The surface covered by the binder lay on bacterial small ribosomal subunit protein uS3. It comprised a helical face bearing aromatic, aliphatic and charged side chains, a group of neighbouring strands, and an adjoining loop.

Target sequence: MGQKVDPRGLRLGITRAWDSNWYADKKEYVKYFHEDVQIKEFIKKNYFHTGISKVRIERTSPSQVVVHIHTGKAGLIIGRKGAEIDALRAKLEKLTGKKVTVKVQEIKDLNGDAVLVAESIAAQIEKRIAYKKAMTQAISRSMKSPEVKGIKVMISGRLNGAEIARSEWAVEGKVPLHTLRADIDYAVATAHTTYGALGIKVWIFHGEVLPSKKEGGEA

The starting design, a 66-residue minibinder with three helices, had this sequence: QLILNLTDDQVLIGMDYFERIRNSSPEEGDRIYEEFLRRMEREIGDDTYETKVFLFLQFMRENYGQ

Here is the predicted structure of the unmutated complex.
């Protein structure tokens, strides 16, 4: 009853974009967007080694932020007796000037997570596994997950040290990149080789989100 | 990584397109998405535009969408 609609702090889907307050509300959203990016980049930069999949930010009020960190190795972010997560919270409070709560969630299905798959491919290439083998093995493992309906992997750069850069990709299952309601998890990673950097892009399709209510726009 | 480099105007453009896409049918949303890609190709001016669009929309869905 009283909690049915989670305000999440923002009203981005409201069709009142053209009234006199729209521009002011939109500028506030831009400020929050940049702050959220700063928080995400700080966490990814400092905790890359834990396998950061996503950082979701929830704004409970203008002065309170909850940061949800999805990681492959939650214990490394929490630290002994919570020392590391407490230090992270303090740094985020200094960065934002707001009260920050940090929540950590461990990834259960590593092969269904685009970030972790992309970083795994990059790490294998850096350990001199052939790029095509790394790509095909990642696709095979990912497609075994029941939550994965399709995967696309693209690797770009001086493949096998070739003088001319090129892109190669492979896909299995469905990856409907032009479908708005498709739940597609996307990530990029970089592999540093002796011939330069290779770019790795991964798309994982988890299924379409189908509306159960009437279509919008009935007034 | 790359979203930090978006200008305020580029963020505003993206938010307008995200709102339009959310309020559209799937077929119309796909057309609006293609329009967004072409707009951001011009606005960004290098081949990072597609990556930035994907990451931007993913960010918006995770934090502000359904």
């Amino acid at each position: 009853m009283g909690q049915k609609v989670d305000p999440r702090g923002l009203r981005l889907g409201i069709t009142r974009a053209w009234d006199s307050n729209w521009y002011a509300d939109k500028k506030e959203y831009v400020k929050y967007f940049h702050e959220d990016v700063q928080i995400k980049e700080f966490i990814k930069k400092n905790y890359f080694h834990t396998g950061i999949s996503k950082v979701r930010i929830e704004r409970t009020s203008p002065s309170q932020v909850v940061v949800h960190i999805h990681t492959g190795k939650a214990g490394l972010i929490i630290g002994r007796k919570g020392a590391e997560i407490d230090a992270l919270r303090a740094k985020l409070e200094k960065l934002t000037g707001k009260k920050v709560t940090v929540k950590v969630q461990e990834i259960k299905d590593l092969n269904g997570d685009a970030v972790l798959v992309a970083e795994s491919i990059a790490a294998q290439i850096e350990k001199r596994i052939a790029y095509k083998k790394a790509m095909t093995q990642a696709i095979s493992r990912s497609m075994k997950s029941p939550e994965v309906k399709g995967i696309k992997v693209m690797i770009s750069g001086r493949l096998n040290g070739a003088e001319i850069a090129r892109s190669e990709w492979a896909v299995e299952g469905k990856v409907p990149l032009h479908t708005l309601r498709a739940d597609i998890d996307y990530a990029v990673a970089t592999a540093h080789t002796t011939y330069g950097a290779l770019g790795i892009k991964v798309w994982i399709f988890h299924g379409e989100v189908l509306p159960s209510k009437k279509e919008g726009g009935e007034a | 990584q790359l979203i930090l480099n978006l200008t305020d105007d580029q963020v505003l453009i993206g938010m307008d397109y995200f709102e339009r896409i959310r309020n559209s049918s799937p077929e119309e949303g796909d057309r609006i998405y293609e329009e967004f890609l072409r707009r951001m190709e011009r606005e960004i001016g290098d081949d990072t535009y597609e990556t930035k669009v994907f990451l931007f929309l993913q960010f918006m869905r995770e934090n502000y969408g359904q």

Each mutant was made from the current lead, meaning the best binder design up to that point, and was compared with it. No experiments underlie what follows: the structures and the binding outcomes are all computed predictions.

## Mutant 1: D8->H

D8->H replaced an acidic side chain in the binder's first helix with an imidazole ring. The starting design could not be placed reliably on the target, so neither D8 nor any other residue had assignable contacts. The prediction made D8->H a loser for binding, and it was dropped. The mutant's placement was also uncertain, leaving no contacts to explain the result.

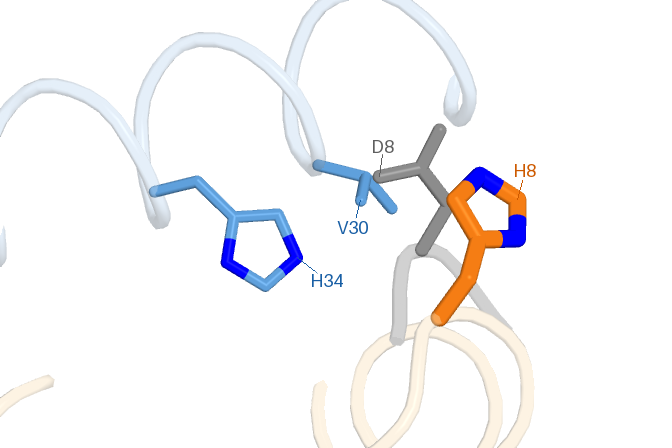
D8->H is shown with target V30 and H34, with the old side chain in gray, the new one in orange and target residues in blue. Here and below, any dashes link polar atoms that lie close in one sampled model; only those that persist from model to model count as bonds in the text.

## Mutant 2: G14->L/E62->R

G14->L/E62->R added bulk to the first helix and reversed a charge in the third, at positions with no known partners. After these mutations, the binder showed a predicted loss in affinity relative to the current lead. No dependable binding geometry emerged, and the loss could not be assigned to either mutation. Both were discarded.

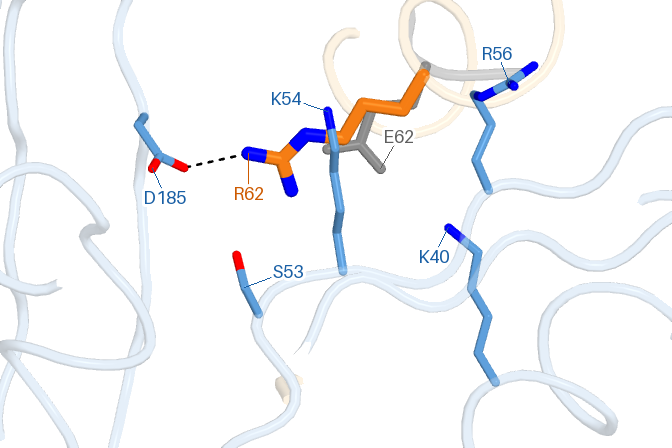
E62->R is shown with target K40, S53, K54, R56 and D185.

## Mutant 3: Q58->N

Q58->N kept the amide of a third-helix residue, whose contacts were undefined, but shortened its reach by one methylene group. The mutation lowered the modelled affinity and was not kept. A shorter amide can fall out of hydrogen-bonding range, but the mutant complex was too uncertain to show whether that happened here.

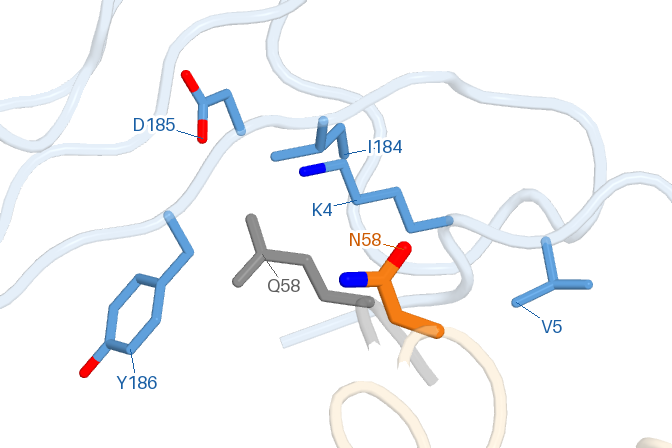
Q58->N is shown with target K4, V5, I184, D185 and Y186.

## Mutant 4: L6->N/Q58->H

L6->N/Q58->H made a hydrophobic residue in the binder's N-terminal loop polar and exchanged the third-helix amide for a ring. Neither original residue had established contacts. The computed effect on binding, judged against the current lead, was a reduction. This mutant also lacked a trustworthy pose, and it was set aside with the cause unresolved.

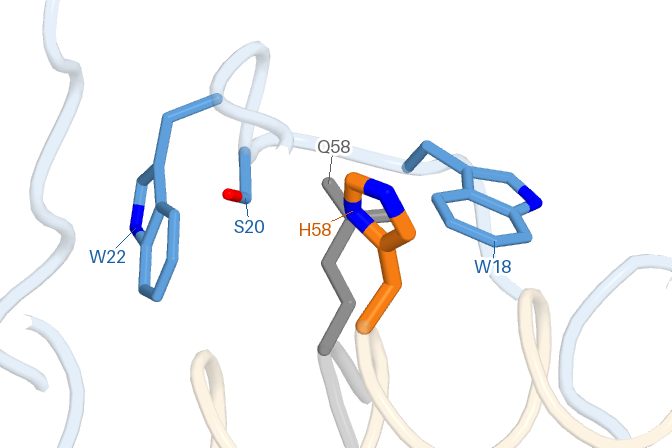
Q58->H is shown with target W18, S20 and W22, with the old binder laid onto the new pose.

## Mutant 5: D16->Q/T51->V

D16->Q/T51->V removed a negative charge from the first helix and a hydroxyl from the third, again at positions without assigned partners. Predicted binding after these mutations was about unchanged. Because the binder still had no settled position on the target, the tie said little about what either residue might do in a formed interface. The starting design remained the current lead.

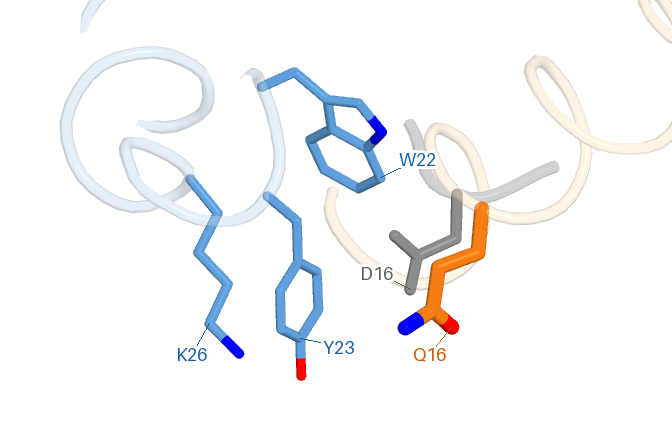
D16->Q is shown with target W22, Y23 and K26.

## Mutant 6: D16->E/L55->P

D16->E/L55->P lengthened the same first-helix acid and put proline within the third helix. What the original residues touched was unknown. The pair came out as a predicted loser for binding and was rejected. No reliable interface was available to inspect. Proline lacks the backbone amide hydrogen needed in mid-helix, so distortion was a plausible cause, although that mutation was not tested alone.

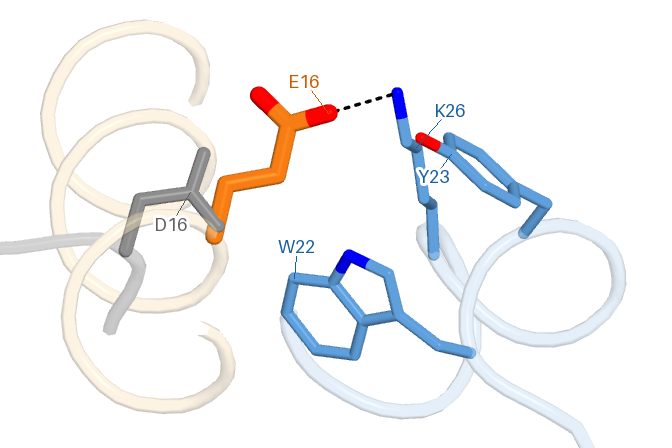
D16->E is shown with target W22, Y23 and K26.

## Mutant 7: L6->S/Y64->H

L6->S/Y64->H placed smaller, more polar side chains near the two ends of the binder, where contacts were likewise undefined. With these mutations, the binder was expected to lose affinity relative to the current lead, and neither was retained. Lost hydrophobic surface may have contributed, but the mutant's docking was too doubtful to support a specific explanation.

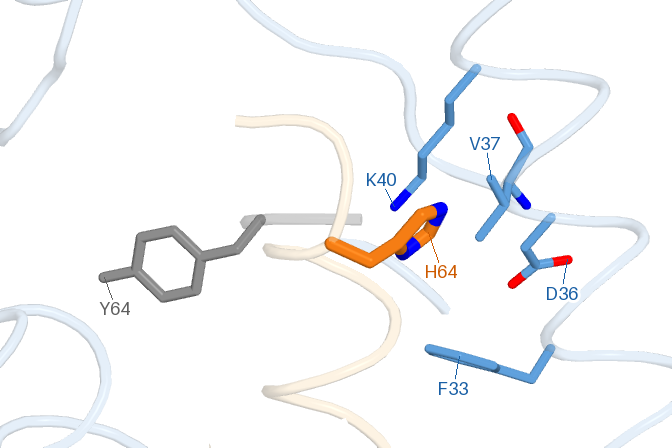
Y64->H is shown with target F33, D36, V37 and K40, with the old binder laid onto the new pose.

## Mutant 8: I21->L/E34->Q

I21->L/E34->Q altered the branching of a first-helix side chain and neutralized an acid in the second helix. Neither had a known role in the current lead. Together the mutations kept the predicted affinity about the same. This mutant could be placed on the target, however: binder L21 rested against target loop residue L180, while binder Q34 made no persistent contact. The pairing of two leucines was chemically reasonable, but without an overall advantage the mutations were not carried forward.

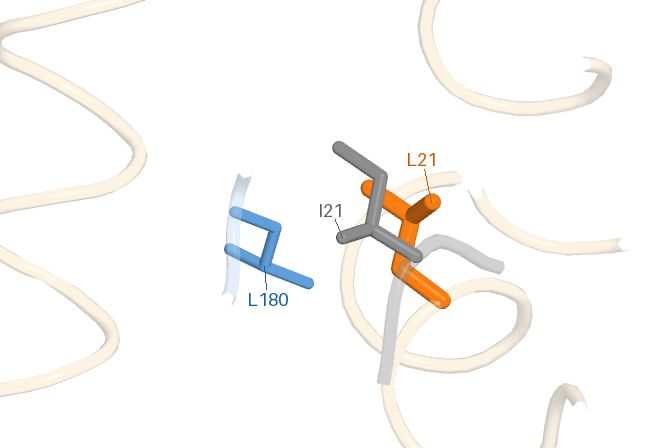
I21->L is shown with target L180.

## Mutant 9: P26->Q/F54->M

P26->Q/F54->M replaced a proline early in the second helix and exchanged a third-helix aromatic ring for a flexible thioether. The contacts of both original residues were undetermined. The modelled effect on binding was an improvement, and this mutant became the current lead.

Binder Q26 lay against target T179 in the loop, and binder M54 against target Y186 on a strand. Glutamine may have offered more reach toward the loop, and methionine may have adapted more readily to the tyrosine ring. This comparison did not separate their contributions.

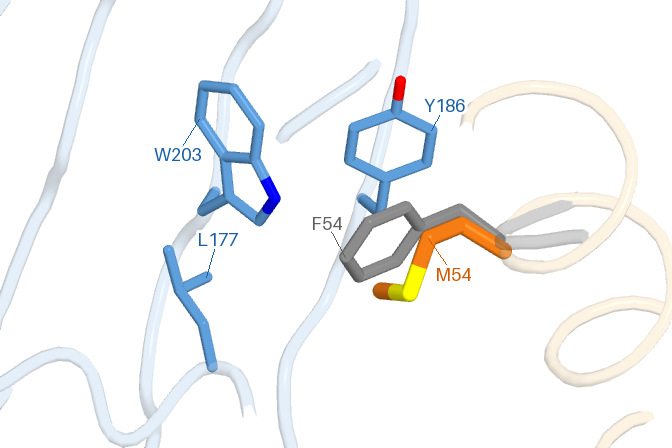
F54->M is shown with target L177, Y186 and W203.

## Mutant 10: I21->K/L55->K

I21->K/L55->K put positive charges at two hydrophobic positions. In the current lead, binder I21 contacted target L180 and formed a backbone hydrogen bond to target R181, while binder L55 leaned on target Y186. Predicted binding after these mutations was greatly reduced, and both were rejected.

The binder no longer had a credible pose. Burying a lysine against nonpolar surface requires stripping water from its charge, which probably disfavored one or both contacts.

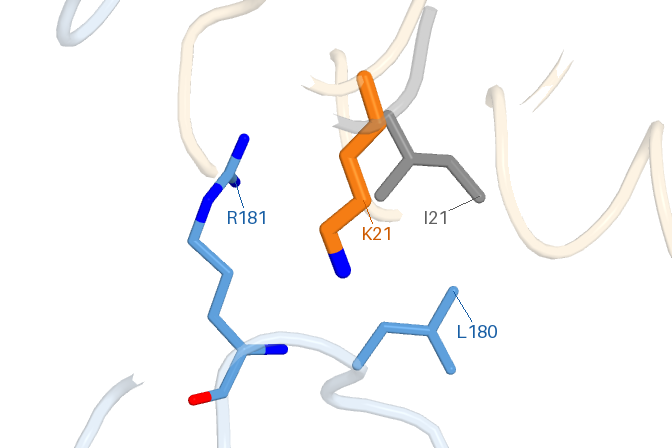
I21->K is shown with target L180 and R181, with the mutant laid onto the earlier design's pose.

## Mutant 11: D30->A/F59->H

D30->A/F59->H altered two separate parts of the interface. Binder D30, in the second helix, had hydrogen-bonded to the backbone of target L180. Binder F59, in the third, had lain against target F33, D36, V37 and K40. The calculations made this pair a winner for binding, and both mutations entered the current lead.

Binder A30 only grazed target H178. Binder H59 stayed against target F33 and D36 and added hydrogen bonds to target D36 and K40. Histidine probably suited this partly charged patch because it combines a flat ring with polar nitrogens. The pose also shifted: binder D16 gained a salt bridge with target K26, binder Q26 reached target R181, and binder M15 left target W18, W22 and F33. Neither mutation could be given sole credit.

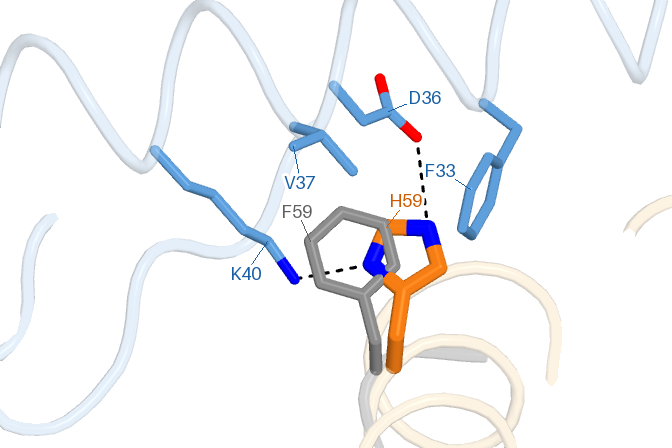
F59->H is shown with target F33, D36, V37 and K40.

## Mutant 12: R39->E

R39->E reversed the charge of a second-helix residue that had no lasting contact with the target. After this mutation, the binder showed a predicted gain in affinity over the current lead, and the mutation was kept.

Binder E39 made no stable contact either. The pose moved and binder Q26 lost its contact with target R181, so direct interactions did not explain the gain. A longer-range electrostatic effect was possible, given the target's many basic residues.

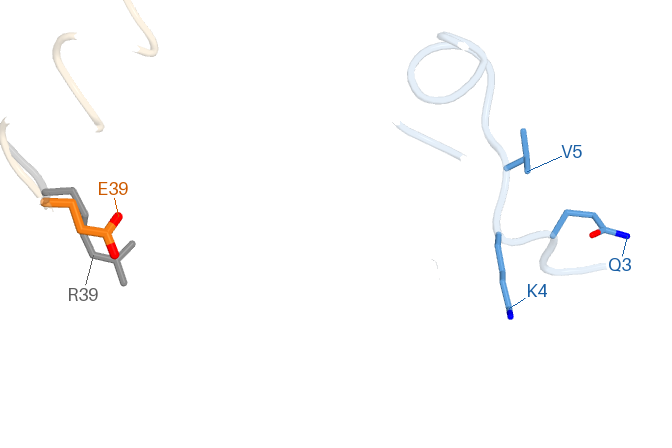
R39->E is shown with target Q3, K4 and V5.

## Mutant 13: N23->E/M54->V

N23->E/M54->V changed a first-helix residue with no consistent target partner and shortened the methionine that lay against target Y186. The pair sharply lowered the computed affinity and was discarded.

The binder shifted, and neither new side chain held a contact. Valine is shorter than methionine and, being beta-branched, less favorable in a helix. Loss of the packing against target Y186 was therefore a likely cause, although an effect of the added charge could not be excluded.

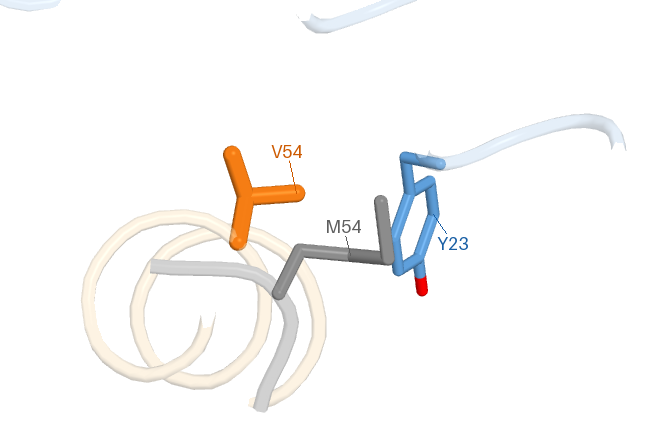
M54->V is shown with target Y23, with the old binder laid onto the new pose.

## Mutant 14: L2->P/L6->F

L2->P/L6->F modified the binder's N-terminal loop, where L2 had no regular partner and L6 contacted target F33. The predicted effect on binding, judged against the current lead, was an improvement, and both mutations were carried forward.

In the adjusted pose, binder P2 sat against target V37 and E41, whereas binder F6 only brushed target F33 and H34. Proline restricts backbone motion and may have steadied the loop against the target helix, but the two mutations were not tested separately.

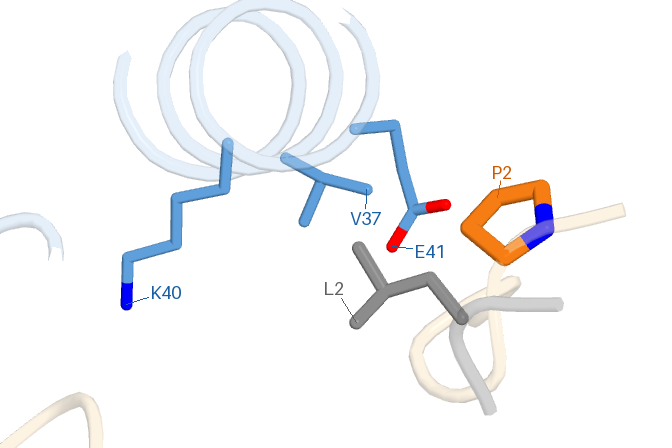
L2->P is shown with target V37, K40 and E41.

## Mutant 15: Q58->A/N63->E

Q58->A/N63->E replaced two third-helix amides that hydrogen-bonded to the target's backbone, binder Q58 at target Y186 and binder N63 at target I57. Modelled binding after these mutations was much reduced, and the current lead stood.

Binder A58 lost contact with the target. Binder E63 kept the backbone bond, lay against target R56 and I57, and formed a salt bridge with target K40, but it also came close to the like charge of target D36. As the pose shifted, binder T51 lost its hydrogen bond to target Y186, binder M15 met target W22, and binder R22 and Y64 met target W18. The lost hydrogen bonds and the repulsion probably outweighed these new contacts.

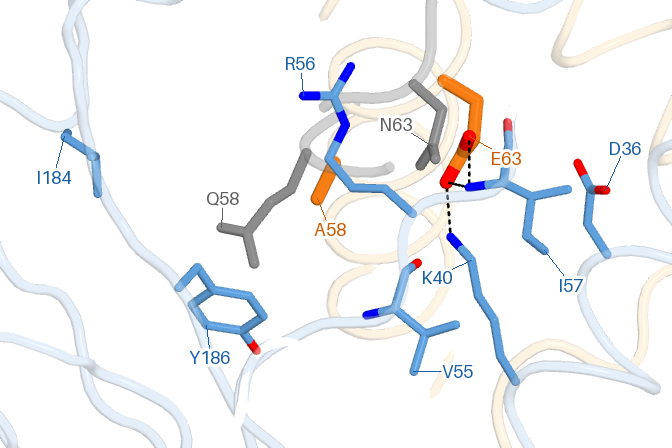
Q58->A/N63->E is shown with target D36, K40, V55, R56, I57, I184 and Y186.

## Mutant 16: Q26->P

Q26->P restored the starting proline in the second helix, replacing the glutamine that contacted target T179. The reversion was a predicted loser for binding and was not adopted.

Binder P26 made no sustained contact, and the pose changed. Because this mutation stood alone, it supported a contribution from glutamine itself in this background, probably through its reach to the target loop.

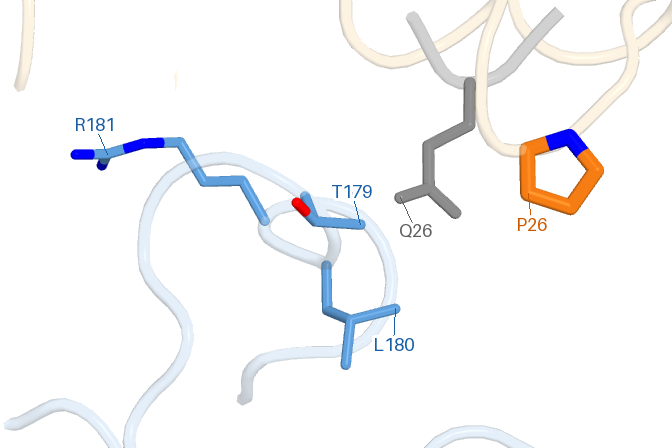
Q26->P is shown with target T179, L180 and R181.

## Mutant 17: T51->E/H59->F

T51->E/H59->F changed two third-helix residues. Binder T51 had touched target Y186 and V188 and hydrogen-bonded to the tyrosine. Binder H59 had lain against target F33 and D36, with hydrogen bonds to target D36 and K40. After these mutations, the binder showed a large predicted loss in affinity, and both were rejected.

In the shifted pose, binder E51 kept its interactions with target Y186 but lost target V188. Binder F59 covered target F33, D36, V37 and K40 without hydrogen bonding. The result agreed with mutant 11 in suggesting that this patch preferred a polar ring, although neither comparison isolated that position.

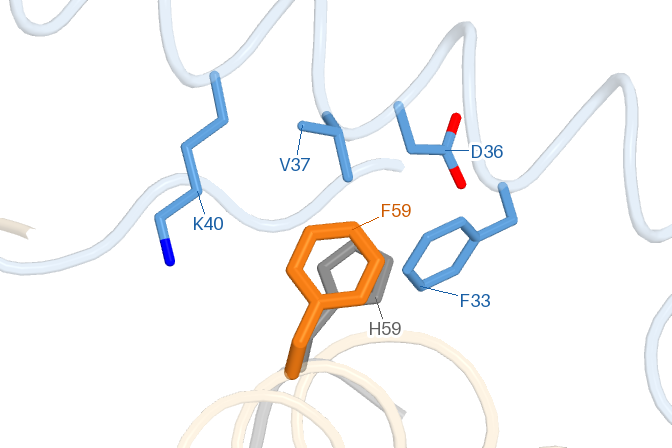
H59->F is shown with target F33, D36, V37 and K40.

## The best design and the target's preferences

Mutant 14 was the best design overall, with far better predicted binding than the start. It carried L2->P/L6->F/P26->Q/D30->A/R39->E/F54->M/F59->H, and its interface was modelled with confidence.

Final sequence: QPILNFTDDQVLIGMDYFERIRNSSQEEGARIYEEFLREMEREIGDDTYETKVMLFLQHMRENYGQ

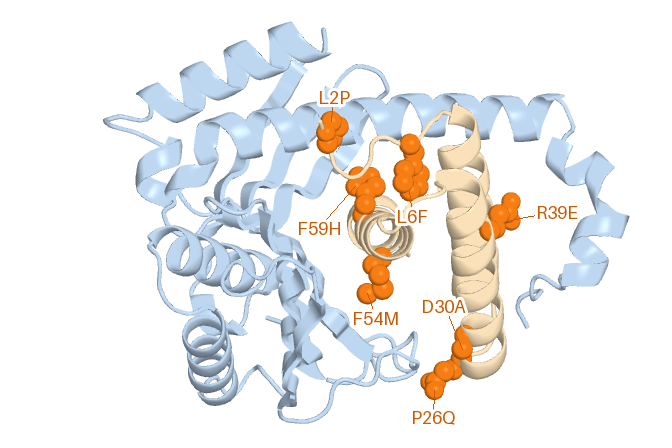
The final complex is shown with the target in pale blue, the binder in pale orange and the side chains that differ from the start as orange spheres.

The predictions favored a binder whose third helix joined the target's strands to its helical face. Around target Y186, they favored nonpolar side chains with sufficient reach, binder M54 and L55, alongside the small hydrogen-bonding T51. The neutral amides of binder Q58 and N63 engaged the target backbone. Near target D36 and K40, polar rings appeared suitable: binder H59 hydrogen-bonded to both and binder Y64 to the aspartate.

On the rest of the helical face, binder L4, V11 and F56 supplied nonpolar cover for target F33, binder L12 and M15 met target V30 and Y29 respectively, and binder P2 lay against target V37 and E41. Binder D8 and D16 added polar links to target H34 and K26. Most of these roles rested on the modelled structure alone. At the target loop, the predictions favored a hydrophobic residue at binder position 21 and glutamine over proline at binder position 26. Away from direct contact, they preferred glutamate to arginine at binder position 39.

The changes to avoid, as inferred from paired mutations, were lysine at the binder's hydrophobic positions 21 and 55, proline within its third helix, a short branched residue at its position 54, loss of hydrogen bonding at its positions 58 and 59, and an acidic side chain beside target D36.